Interviewer: How does the starting design, a 92-residue minibinder, sit on its target, a putative bacterial nickel-responsive regulator?

Target: MSELVRFTASIEEPLLKAFDDYCAQGKFATRSEALRQLFREKLTHTASEESNSIVAASLTLVFDHHRRGLQEKMTQLQHDHENYVIATTHVHLNHDLCMEVLMLRGSSKSLRAFAASLSGLKGIHQAQLVVIHAGEQGHSHGHGHSHSH

Starting binder: GEPLDIEVKLFVRGANIAPEKFKEKFISDLRRELRKKGLDFDEVVKGTEAFTDKYGLMVVEFKALAKYLPQVLQALMAIQLKLHNYLKSYRN

Designer: Its first strand pairs with a target strand, with backbone hydrogen bonds from binder Glu7, Lys9 and the adjoining Phe11 to target His92, His90 and Thr88. Its second helix covers target Ile86, Ala87, Val101 and Met103. All structures and binding effects here are computed, not measured.

Interviewer: Binder Tyr55 rests against target Thr75. Does changing tyrosine 55 to arginine favour binding or disfavour it?

Designer: The prediction favours it, making this the incumbent, the design to build on. Arg55 only grazes Thr75, while binder Leu73 now meets target Val91. The local contacts don't explain the gain.

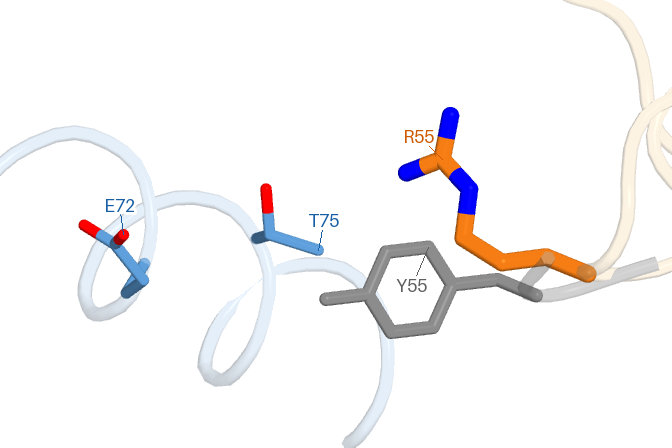
Tyrosine 55 to arginine, with the old side chain gray, the new one orange, and target Glu72 and Thr75 blue. These views use one predicted model apiece and draw its polar contacts as dashes; only those that persist from model to model count as bonds in the text.

Interviewer: Binder Lys9 and Phe11 pair with target His90 and Thr88, and binder Leu76 skims target Thr89. Would lysine 9 to leucine, phenylalanine 11 to methionine and leucine 76 to phenylalanine be a step backward?

Designer: Yes, predicted binding worsens greatly. The strand slides, pairing Leu9 and Met11 with target Thr88 and Ile86, while Phe76 makes little contact. No single change can be blamed.

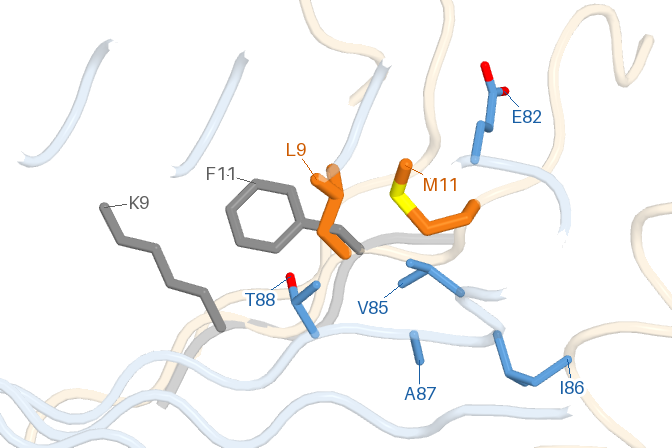
Phenylalanine 11 to methionine and lysine 9 to leucine near target Ile86 and Thr88, with the old binder overlaid on the new pose.

Interviewer: Binder Glu7, Phe11 and, faintly, Val12 contact the target strand. Would you expect glutamate 7 to isoleucine, phenylalanine 11 to threonine and valine 12 to threonine to destabilise the complex?

Designer: Yes, severely, in the model. All three new residues make only glancing contact, and the backbone bonds to target His92 and Thr88 disappear, suggesting frayed strand pairing.

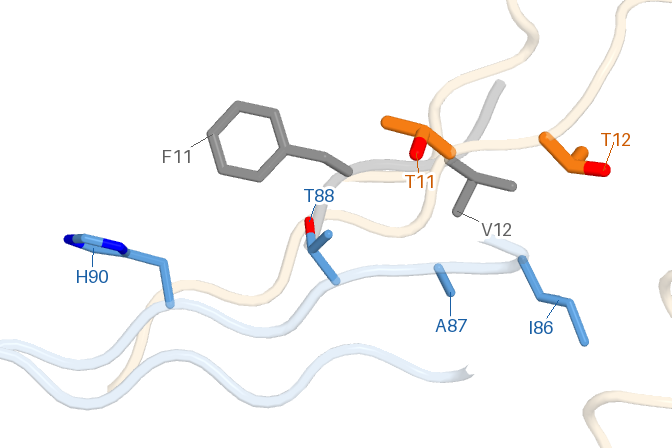
Phenylalanine 11 and valine 12 to threonine, near target Ile86, Ala87 and Thr88.

Interviewer: Binder Phe11 and Leu73 lean on target Thr88 and Val91. Do phenylalanine 11 to valine and leucine 73 to histidine favour binding?

Designer: They are predicted to disfavour it strongly. No reliable pose emerges, so lost hydrophobic packing is only a guess.

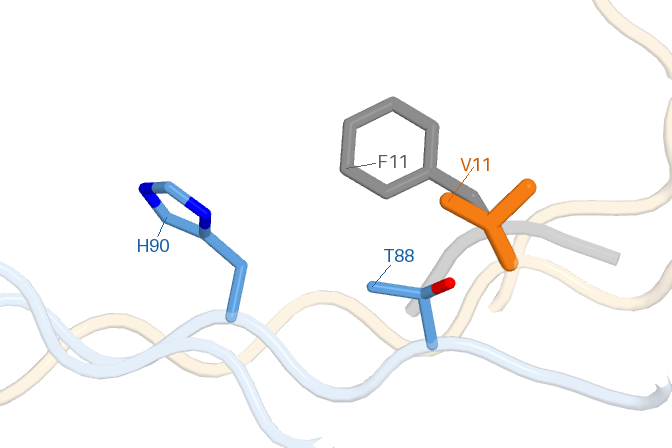
Phenylalanine 11 to valine, near target Thr88 and His90.

Interviewer: Would lysine 9 to arginine with leucine 73 to alanine set the binder back, given the old residues' contacts with target His90 and Val91?

Designer: Yes, computed binding is far worse, again without a trustworthy pose. Arginine preserves the charge, so I suspect the shortened side chain at 73, though neither change is isolated.

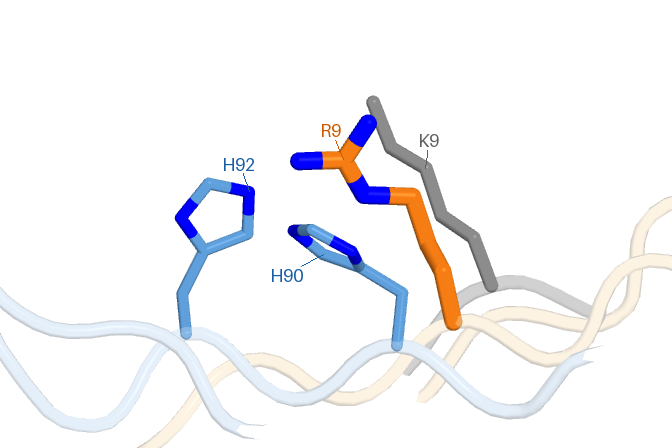
Lysine 9 to arginine, near target His90 and His92.

Interviewer: Would leucine 73 to isoleucine alone, at that contact with target Val91, destabilise the complex?

Designer: Yes, the modelled complex is much less stable. Ile73 merely brushes target Thr89, Val91 and Met99. Branching nearer the backbone probably spoils the fit.

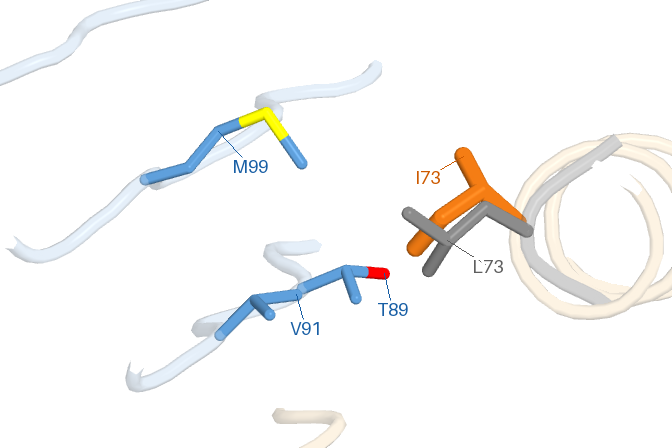
Leucine 73 to isoleucine, near target Thr89, Val91 and Met99.

Interviewer: Binder Leu81 sits against target Ile86. Does leucine 81 to isoleucine favour binding or disfavour it?

Designer: It heavily disfavours predicted binding. That contact loosens, as do those with target Val91 and His92, and binder Met77 trades target Val101 for Ile132. Leucine's shape may help seat the whole helix.

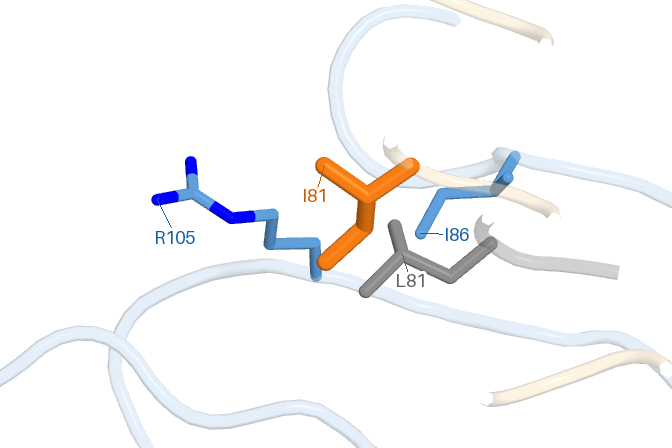
Leucine 81 to isoleucine, near target Ile86 and Arg105.

Interviewer: Binder Leu10 grazes target Ala87 through Thr89, and binder His84 rests on target Ile86. Would leucine 10 to phenylalanine with histidine 84 to tyrosine be a step backward?

Designer: No, a predicted step forward, and both join the incumbent. Phe10 presses on target Ala87, perhaps filling spare room. Tyr84 keeps the Ile86 contact and hydrogen-bonds to target Arg105, although binder Gln80 loses its bond to target Thr89. Either change could be responsible.

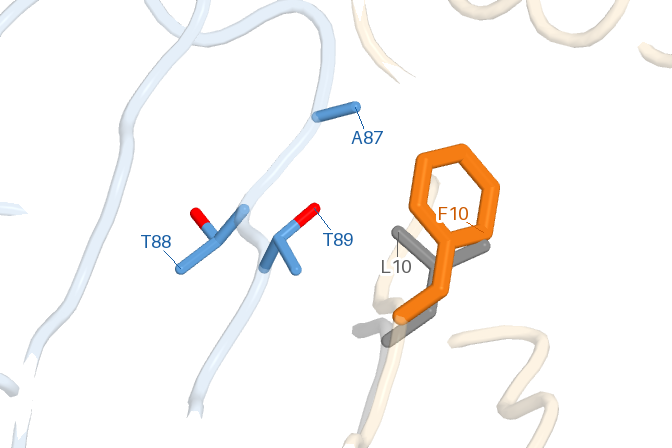
Leucine 10 to phenylalanine, near target Ala87, Thr88 and Thr89.

Interviewer: Binder Arg13, initially salt-bridged to target Glu82, now hardly reaches it. Would you expect arginine 13 to lysine to destabilise the complex?

Designer: No, predicted stability is about the same, and the incumbent stays. Lys13 finds no lasting contact, but there is probably little to lose.

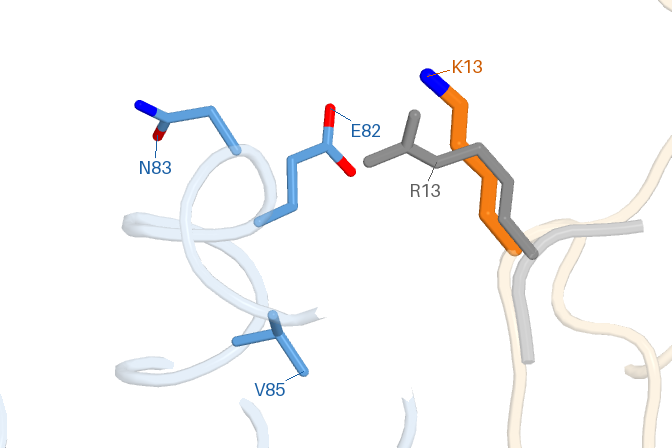
Arginine 13 to lysine, near target Glu82, Asn83 and Val85.

Interviewer: Binder Val8 lies against target Val91, while binder Ser89 has no regular partner. Do valine 8 to glycine and serine 89 to glutamine favour binding?

Designer: They disfavour it in the model. Gly8 scarcely touches the target, Gln89 stays free, and binder Leu73 and Leu76 lose their packing. Glycine plausibly removes hydrophobic support and loosens the strand.

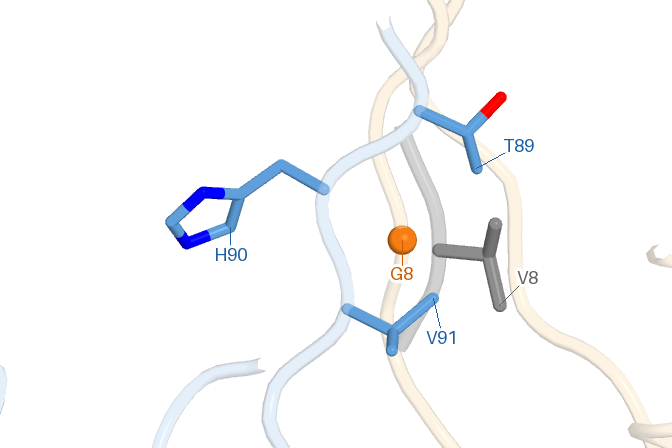
Valine 8 to glycine, near target Thr89, His90 and Val91.

Interviewer: Binder Glu7 and Lys9 pair with target His92 and His90, and binder Arg13 skims target Glu82. Would glutamate 7 to glutamine, lysine 9 to phenylalanine and arginine 13 to lysine be a step backward?

Designer: No, predicted binding improves, and this becomes the incumbent. The strand shifts register by two residues, so binder Asp5, Gln7 and Phe9 pair with target His92, His90 and Thr88. Binder Leu4 and Ile6 replace Val8 and Leu73 on target Val91, and Lys13 salt-bridges Glu82. The much poorer design containing Leu9 slides similarly, so sliding alone seems insufficient.

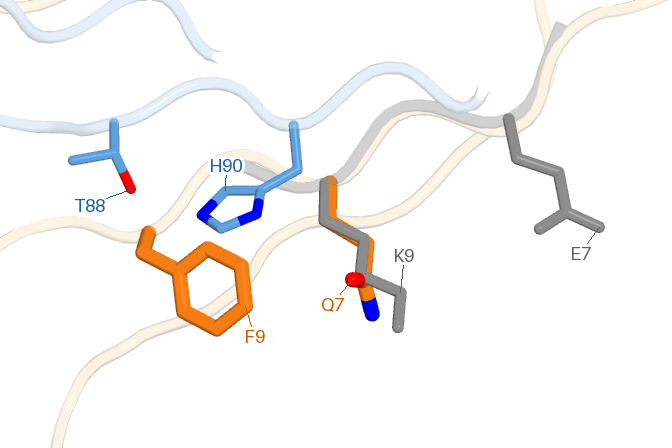
Lysine 9 to phenylalanine and glutamate 7 to glutamine near target Thr88 and His90, with the old binder overlaid on the new pose.

Interviewer: Binder Met77 now nestles against target Ser58 and Met103. Would methionine 77 to glutamine destabilise the complex?

Designer: Yes, that is the prediction. Gln77 only brushes target Ile132, and the strand slips back. A polar amide probably suits this largely hydrophobic patch poorly.

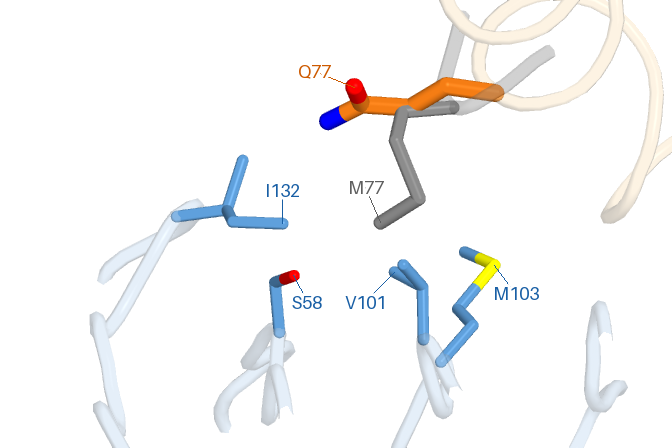
Methionine 77 to glutamine, near target Ser58, Val101, Met103 and Ile132.

Interviewer: Binder Leu4 and Phe10 cover target Val91 and Ala87. Do leucine 4 to glutamate and phenylalanine 10 to tyrosine favour binding or disfavour it?

Designer: They sharply disfavour computed binding. Tyr10 still covers Ala87, but Glu4 disengages and the old register returns. Placing a charge by Val91 is the likelier cause, though tyrosine isn't cleared.

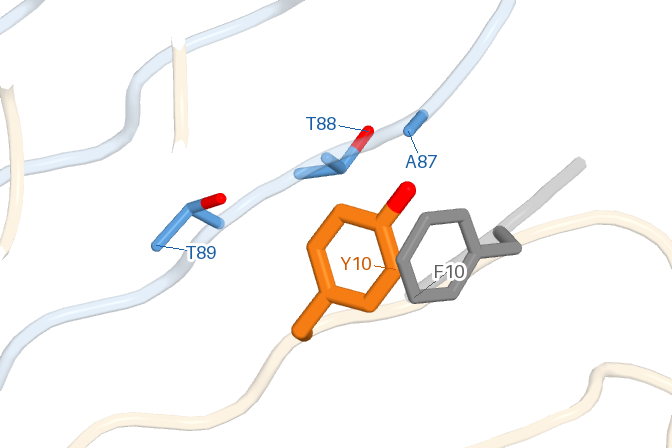
Phenylalanine 10 to tyrosine near target Ala87, Thr88 and Thr89, with the old binder overlaid on the new pose.

Interviewer: Binder Phe9 pairs with target Thr88. Would returning phenylalanine 9 to lysine be a step backward?

Designer: Yes, modelled binding worsens. Lys9 pairs with target His90 again, and binder Leu4 and Ile6 leave target Val91. Phenylalanine apparently helps hold the shifted register, though its backbone bond doesn't explain how.

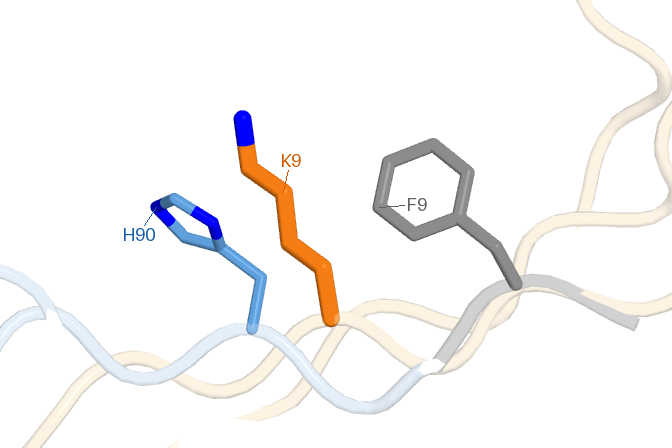
Phenylalanine 9 to lysine near target His90, with the old binder overlaid on the new pose.

Interviewer: Binder Gln7 pairs with target His90. Would you expect glutamine 7 to glutamate to destabilise the complex?

Designer: Yes, lower stability is predicted. Glu7 packs against and hydrogen-bonds to target His92 in the old register, and binder Leu4 and Ile6 lose their grip. Glutamate's attraction to that histidine may encourage the less favourable alignment.

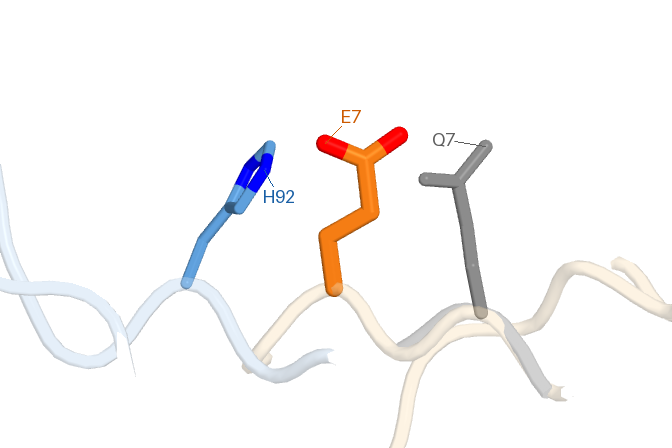
Glutamine 7 to glutamate near target His92, with the old binder overlaid on the new pose.

Interviewer: Binder Tyr84 rests on target Ile86. Does tyrosine 84 to histidine favour binding or disfavour it?

Designer: Neither, the predictions suggest, so tyrosine stays. Histidine covers Ile86 too. This hints that binder Phe10 supplies the earlier joint gain, although the pose has since moved.

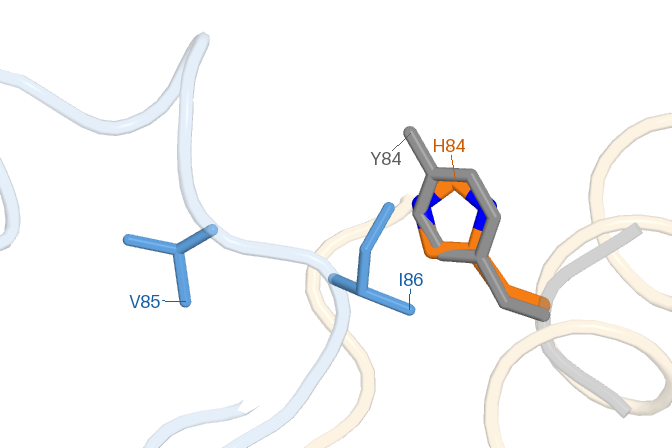
Tyrosine 84 to histidine, near target Val85 and Ile86.

Interviewer: Which design comes out best?

Designer: The incumbent, carrying Gln7, Phe9, Phe10, Lys13, Arg55 and Tyr84. It has a confidently modelled interface and far better predicted binding than the start.

Final binder: GEPLDIQVFFFVKGANIAPEKFKEKFISDLRRELRKKGLDFDEVVKGTEAFTDKRGLMVVEFKALAKYLPQVLQALMAIQLKLYNYLKSYRN

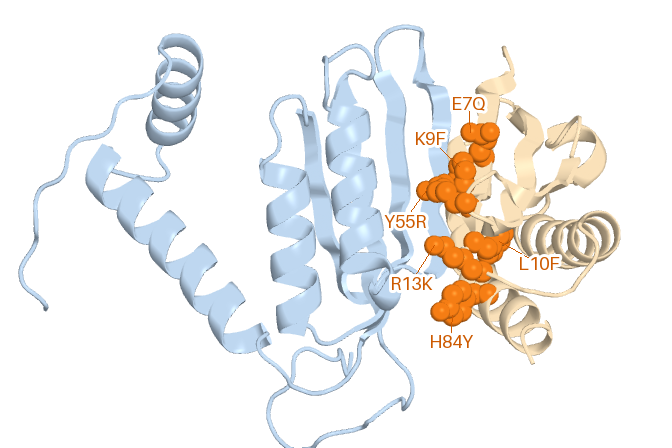
The final complex, with the target pale blue, the binder pale orange and the changed side chains as orange spheres.

Interviewer: What does this target want from a binder?

Designer: The predictions favour backbone pairing along target Ile86 to His92, with binder Gln7 and Phe9 supporting a register that puts hydrophobic Leu4 and Ile6 on target Val91. The best design also sets aromatic Phe10 on target Ala87, Phe11 on target Val85 and Thr88, and positive Lys13 beside target Glu82.

On the binder's helix, they favour methionine at 77 against target Ser58 and Met103, and leucine at 81 with either tyrosine or histidine at 84 against target Ile86. They argue against glutamate at binder position 7, lysine at 9 and glutamine at 77, and, in the original register, isoleucine at 73 or 81. Charge at 4 and glycine at 8 also look unfavourable, though that evidence comes only from combined changes.